# Reading a Minibinder Interface, Mutation by Mutation

The target is ribosomal-protein-alanine N-acetyltransferase from a Deltaproteobacteria bacterium. Its site spans strands rich in hydrophobic side chains, along with loops and helices bearing aromatic and charged groups. Every structure and binding outcome here is computed, and none comes from measurement.

Target sequence: MAEMDREIGKIVQLRQFQLNDLEQVLMIERQSFRTPWSREMFLKELELDFAYNRVAELKNDKGIAGYIFCWLVLTEATVLSLAVREDLRRQGLALYILETAFDDFKHKGIKEVWLEVRQTNVPARALYTRLGFEQVGIRPKYYYDSNEDAIVMRKALE

Starting minibinder, 63 residues: MSEFEKIALEVRRRLPDLPPSDRANAAVKLGLSKTPEEVKEASDEEIREAAERHRRWRGGGRA

Here is the predicted structure of the unmutated complex.
Amino acid sequence: MAEMDREIGKIVQLRQFQLNDLEQVLMIERQSFRTPWSREMFLKELELDFAYNRVAELKNDKGIAGYIFCWLVLTEATVLSLAVREDLRRQGLALYILETAFDDFKHKGIKEVWLEVRQTNVPARALYTRLGFEQVGIRPKYYYDSNEDAIVMRKALE
Amino acid sequence: MSEFEKIALEVRRRLPDLPPSDRANAAVKLGLSKTPEEVKEASDEEIREAAERHRRWRGGGRA
Repeated sequence: MAEMDREIGKIVQLRQFQLNDLEQVLMIERQSFRTPWSREMFLKELELDFAYNRVAELKNDKGIAGYIFCWLVLTEATVLSLAVREDLRRQGLALYILETAFDDFKHKGIKEVWLEVRQTNVPARALYTRLGFEQVGIRPKYYYDSNEDAIVMRKALE
Repeated sequence: MSEFEKIALEVRRRLPDLPPSDRANAAVKLGLSKTPEEVKEASDEEIREAAERHRRWRGGGRA
């Protein structure tokens, strides 16, 4: 097993998203995205058996540092949303969340991970390339809030 | 196999060229109102519309 970033693992743990996380998740969502998910959209994820919904919880005060929401469908995972609390960015949290999720996906029989990312989101695209994602397509004018293209990326899991 | 998985398999069988996110969006949207058997009776166009409508509602991927 690839070694997790031991420093990040000392300050957060990734765990199941729960109803009482909702207000903190909404706060992060609104600071992170131009068109945030609504409360109802997050509540819907709690109802879906195929949803993989995790929060990165700070060990010291139980605050939420970030989250990942995915759908696990057949042997394919789709990353729907990934965010890190603004004041905690650039500390390796997104990397930690994704690597932890990939290990979970492998144990669940997932063979590949897919995502869409804004063409202009250069830092995210670099992170995904570092994690072994490759660009496999472009969806023109995919994001309605900006008419921006999406880059479709795929990672094979071993 | 769950009802969702049966729907997801039917969508993949019929529309294998759709991106996985679109196939998943279709399966979620169709599963809100249809049994797997009813999905088998839906047209390919209806399945594609379900994917697009759910994607518009959920928004694009924001990874």

Each trial modifies the best design so far, and mutations carry forward only where stated.

## Helix 4 and the tail

Q: Trial 1 makes E5L and R56K. Binder E5 grazes target L74, while R56 packs against and hydrogen-bonds to target Y144. Is there any binding benefit?

A: None; the pair is a predicted liability. L5 brushes target V73, K56 keeps the packing without the hydrogen bond, and binder A8 leaves target L74. Either loss could contribute.

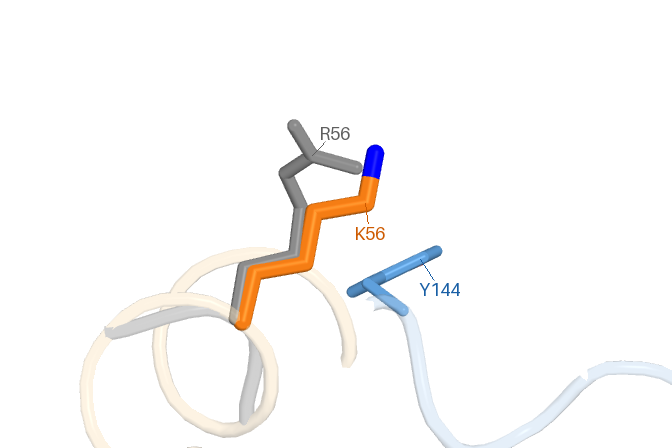
R56K beside target Y144, with the old side chain gray, the new one orange and target residues blue. Throughout, dashed lines are the polar contacts of just the one model drawn; a bond that most other predictions lack is treated as absent in the text.

Q: Trial 2 combines L9I, R55D and R62E. Binder L9 touches target L74, and R55 hydrogen-bonds to target Y142 and Y144. Binder R62 salt-bridges target E29 and rests against F33, W37 and S81. Which binds more strongly, this variant or the best design so far?

A: The best design so far, by prediction. The pose shifts: I9 keeps its contact, D55 loses its hydrogen bonds, and E62 pairs with target R118 instead. Charge reversal plausibly drives the tail away from target E29.

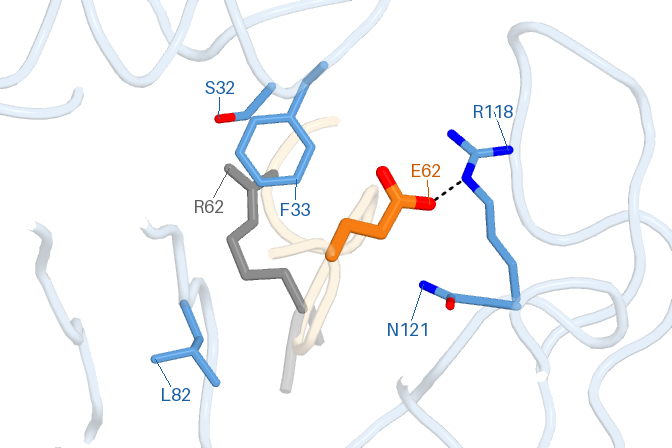
R62E near target F33 and R118, with the old binder laid onto the new pose.

Q: Trial 3 introduces A42L and H54M. Binder A42, in a loop, has no stable target contact, and H54 only skims target W71. Is binding tighter or looser?

A: Tighter, as modelled, and both mutations carry forward. L42 stays off the interface, while M54 packs against target W71. Flexible, nonpolar methionine probably suits that ring, although neither mutation is tested alone.

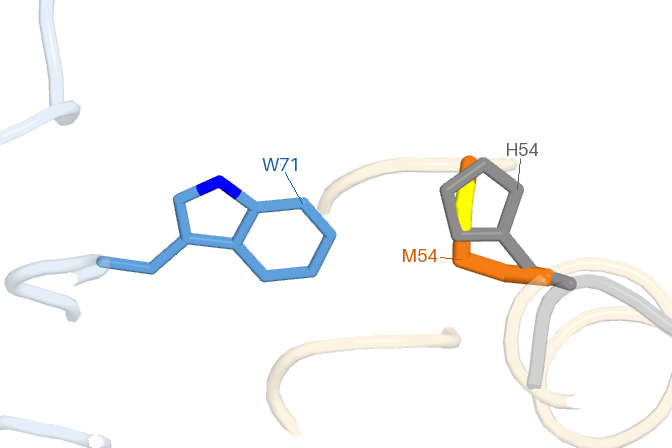
H54M beside target W71.

Q: Trial 4 makes R12L and A63V. Binder R12 lies against target L74, and the terminal A63 against target L115 and Y128. Does the pair raise, lower or preserve binding?

A: It lowers predicted binding sharply. No reliable pose emerges, so contacts cannot explain why. Branched valine may be too bulky for the alanine's space, but R12L could also be responsible.

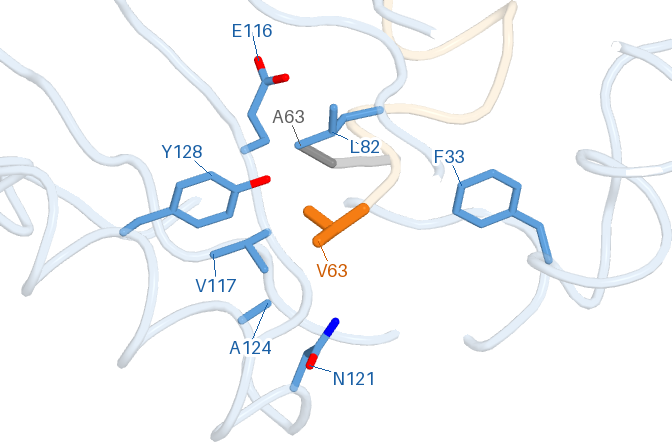
A63V among target L82, V117, A124 and Y128.

Q: Trial 5 combines V28A, R55Y and R58G. Binder V28 touches target F50 and W71, and R55 engages target Y142. Binder R58 lies against target W71 and L80, its backbone bonded to target W37. Does binding benefit?

A: No, the set is a large predicted liability. In a shifted pose, A28 retains its partners and adds target L48, but Y55 and G58 hardly reach the target. Glycine removes a packing side chain and may also loosen helix 4.

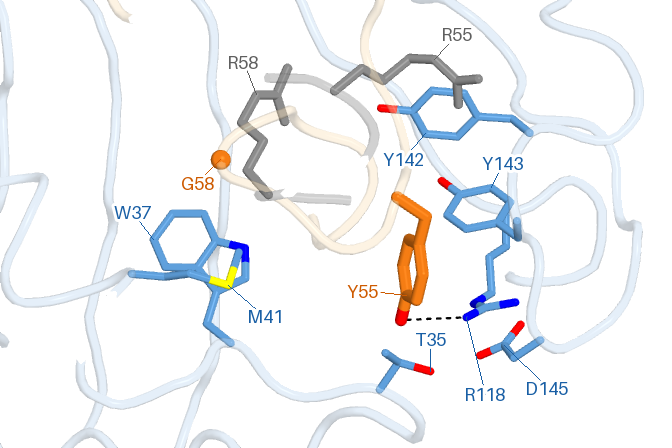
R55Y and R58G near target W37, M41 and Y142, with the old binder laid onto the new pose.

## The acidic residues and the strand surface

Q: Trial 6 makes R23H and R62Q. Binder R23 and R62 form salt bridges with target E76 and E29, respectively. How does the variant rank against the best design so far?

A: The best design so far is predicted to bind far more strongly. H23 loses steady contact, while Q62 keeps arginine's packing and backbone bonds but offers target E29 only a hydrogen bond. Positive charge likely matters at one or both positions.

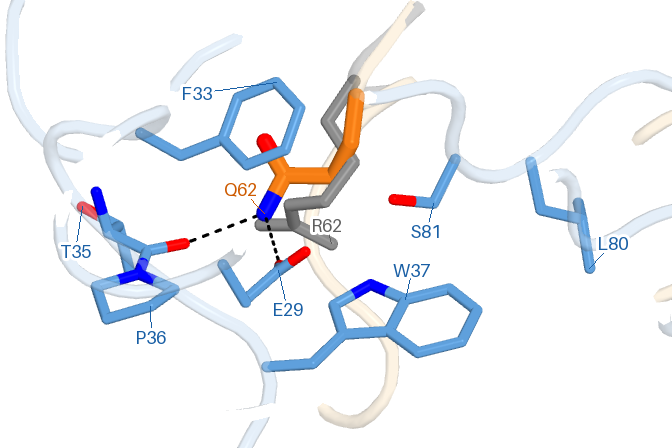
R62Q among target E29, F33, W37 and S81.

Q: Trial 7 introduces A8V and A24D. These binder alanines touch target L74 and V73, respectively. Does binding tighten or loosen?

A: It is predicted to loosen. V8 moves to target V73, D24 sits against target W71 and V73, and binder R12 leaves target L74. Taking a carboxylate out of water beside nonpolar groups is probably costly.

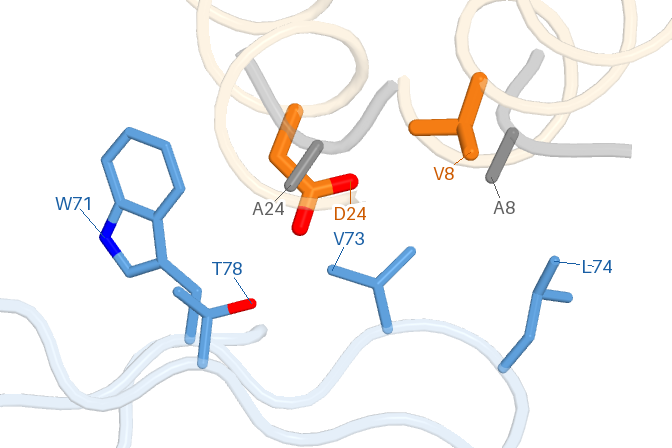
A24D and A8V near target W71, V73 and L74.

## Contacts around the binder's C-terminus

Q: Trial 8 combines M54F, R58I and G61A. Binder M54 and R58 both touch target W71, R58 also meets target L80, and the G61 backbone bonds to target Y143. Is binding raised, lowered or preserved?

A: Greatly lowered, in the prediction. F54 stays on target W71, but I58 packs against target W37 and M41 instead. A61 loses the hydrogen bond, and binder R62 loses its bond to target T35, suggesting a less well seated tail.

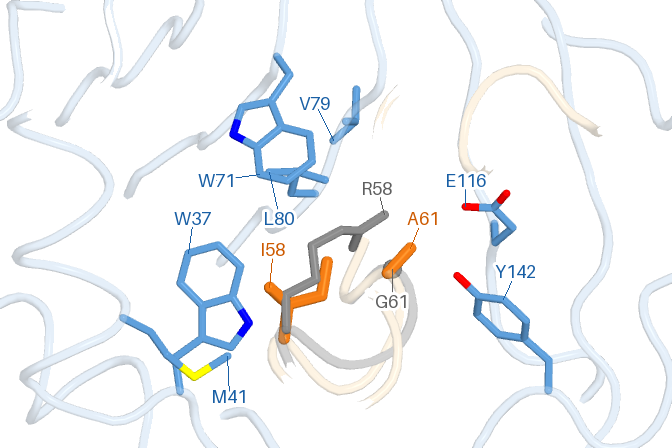
R58I and G61A among target W37, M41, W71 and L80.

Q: Trial 9 makes S21F, N25K and A63I. Binder S21 hydrogen-bonds to target E116 and R139, N25 grazes target W71, and A63 meets target L115 and Y128. Is there any gain in binding?

A: None; the computed penalty is large. The pose shifts, F21 trades hydrogen bonds for packing, and K25 pairs with target E116 but approaches the positive R139. I63 relocates toward target V84 and L127, perhaps because it cannot fit the original space.

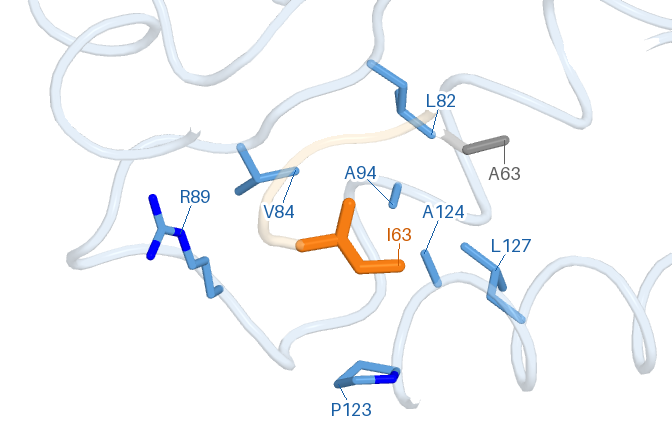
A63I near target L82, V84 and L127, with the old binder laid onto the new pose.

Q: Trial 10 introduces E5K and R62S. Binder E5 skims target L74, while R62 reaches past target F33 and W37 to E29. Which is stronger, the variant or the best design so far?

A: The best design so far, by a wide predicted margin. K5 packs against target L74, but S62 makes only glancing contacts and binder A63 leaves target Y128. Short, neutral serine probably cannot replace arginine's reach and charge.

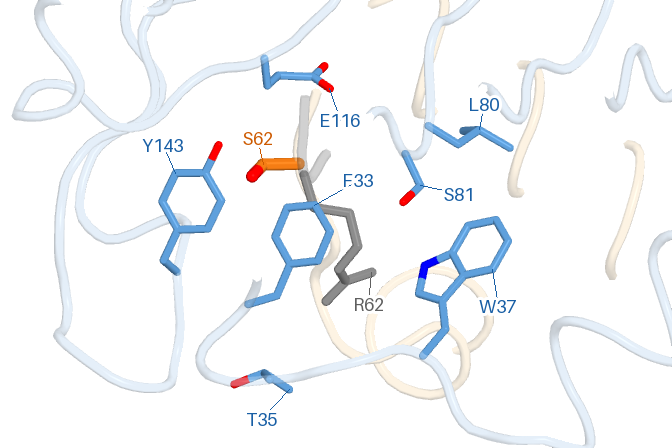
R62S among target F33, W37, L80 and S81.

Q: Trial 11 makes R58L and G61S. Binder R58 rests on target W71 and L80, and G61 bonds through its backbone to target Y143. Is the result tighter or looser binding?

A: Tighter, by prediction, and both mutations are kept. L58 packs against target W37 and W71. S61 retains glycine's bond and adds others to target Y142 and the backbone of target V79 and E116. Leucine plausibly suits the tryptophans, while serine's small hydroxyl satisfies nearby polar groups.

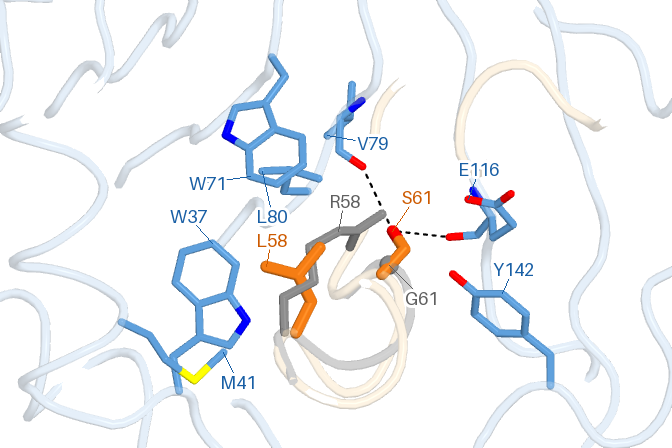
R58L and G61S among target W37, W71, V79 and E116.

## Helices 1 and 2 and their adjoining loops

Q: Trial 12 introduces L15F and K34F at binder loop positions with no lasting target contact. Do they raise, lower or preserve binding?

A: They preserve predicted binding and are not kept. Neither phenylalanine engages the target, which probably explains the lack of effect.

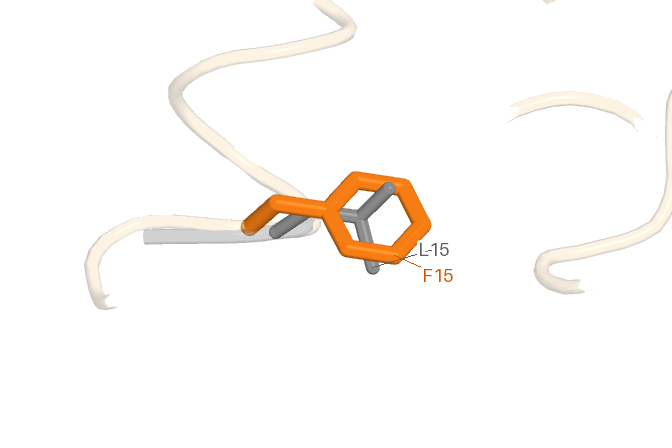
L15F, with no target residue close enough to be drawn.

Q: Trial 13 combines E5D, V28A and G31L. Binder E5 brushes target L74, V28 touches target F50 and W71, and G31 has no steady partner. Is there any binding benefit?

A: Yes, a predicted benefit, and all three carry forward. D5 packs against target L74, A28 keeps both aromatic partners, and L31 grazes target F50. Alanine and leucine favor helices more than valine and glycine do, which may steady helix 2, but no single mutation can take the credit.

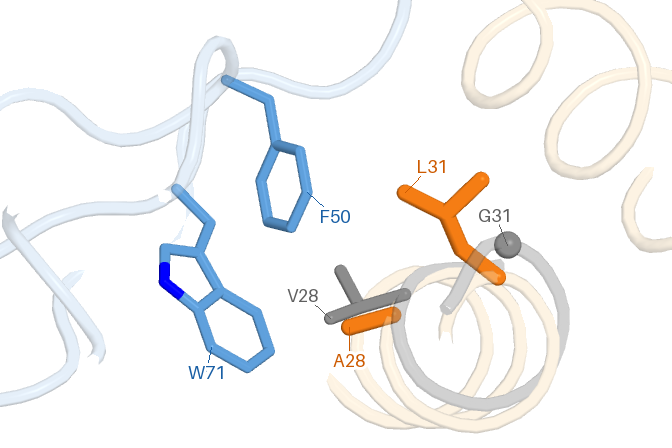
V28A and G31L beside target F50 and W71.

Q: Trial 14 makes D5Q and S21T. Binder D5 touches target L74, while S21 meets target T78 and hydrogen-bonds to target E116 and R139. Does the variant or the best design so far bind more strongly?

A: Neither; they look equivalent as modelled, so the variant is set aside. Q5 gains bonds to the backbone of target L72 and L74, while T21 loses the bond to target R139. Gains and losses may cancel.

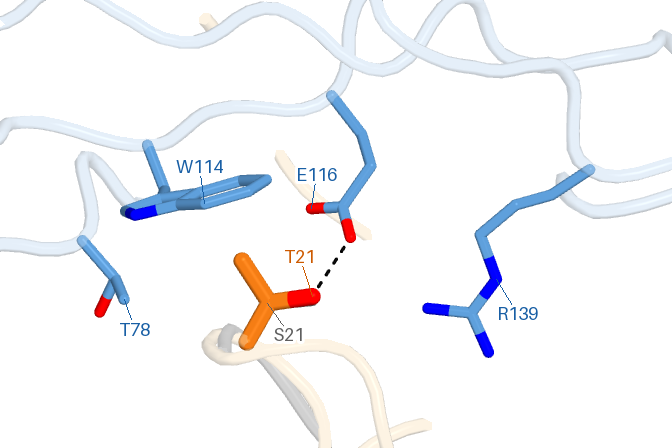
S21T among target T78, E116 and R139.

Q: Trial 15 introduces A24V and A28V. Binder A24 sits against target V73, and A28 against target F50 and W71. Is binding tighter or looser afterward?

A: Looser, in the prediction. V28 keeps the same partners and V24 adds target W71, but binder R12 and P20 lose their packing against target L74 and E76, respectively. The added bulk may keep helix 2 from settling closely.

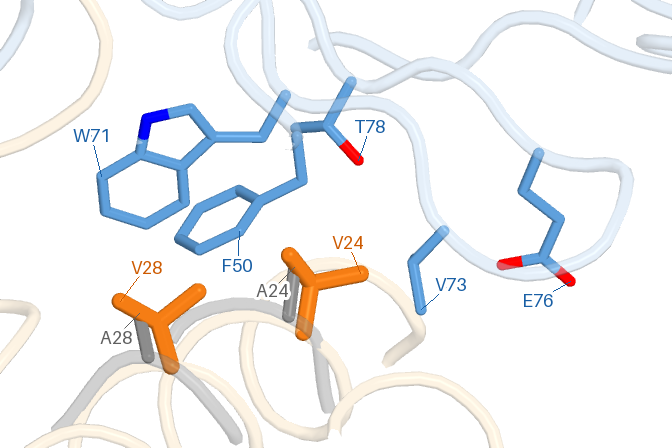
A24V and A28V near target F50, W71 and V73.

Q: Trial 16 combines P20M, A24F and L58F. Binder P20 touches target E76 and W114, A24 meets target V73, and L58 lies against target W37 and W71. Is binding raised, lowered or preserved?

A: Predicted binding is greatly lowered. M20 and F58 keep their partners, while F24 spreads across target W71, V73, E76, A77 and T78. Binder A8 and R12 leave target L74, and binder R62 loses a backbone bond to target L82. Crowding is a plausible cause.

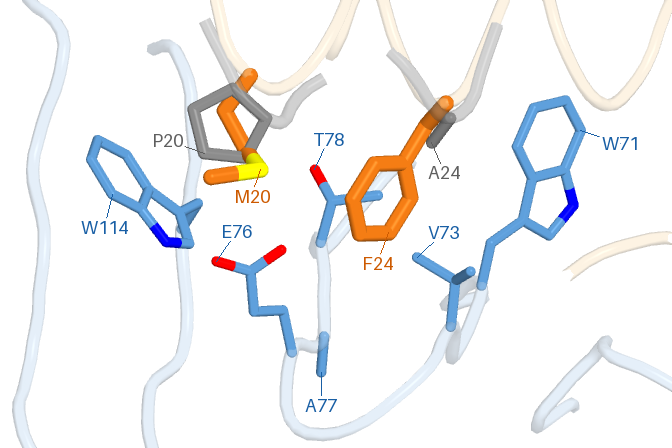
A24F and P20M among target W71, V73, E76 and W114.

## The whole interface

The best design overall comes from trial 13. It carries E5D, V28A, G31L, A42L, H54M, R58L and G61S, has a confidently modelled interface, and is predicted to bind far better than the start.

Final sequence: MSEFDKIALEVRRRLPDLPPSDRANAAAKLLLSKTPEEVKELSDEEIREAAERMRRWLGGSRA

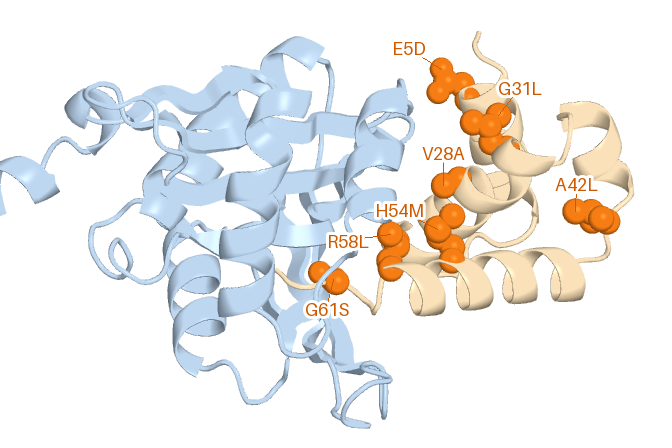
The final complex, with the target pale blue, the binder pale orange and side chains that differ from the start as orange spheres.

Because mutations come in groups, preferences at single positions are inferences. In the binder's tail, the predictions favor a small hydrogen-bonding serine at 61, arginine at 62 to reach target E29, and alanine at 63 beside target L115 and Y128. On helix 4, they favor nonpolar methionine at 54 and leucine at 58 against the target's tryptophans, with arginines at 55 and 56 meeting target Y142 and Y144.

On helix 2, the favored pattern is a small hydroxyl side chain at 21 for target E116, arginine at 23 for target E76, and alanines at 24 and 28 facing target V73, W71 and F50. Helix 1 adds packing around target L74. The predictions disfavor designs that replace binder R62, enlarge A63, put bulk or charge at 24, or place glycine, isoleucine or phenylalanine at 58.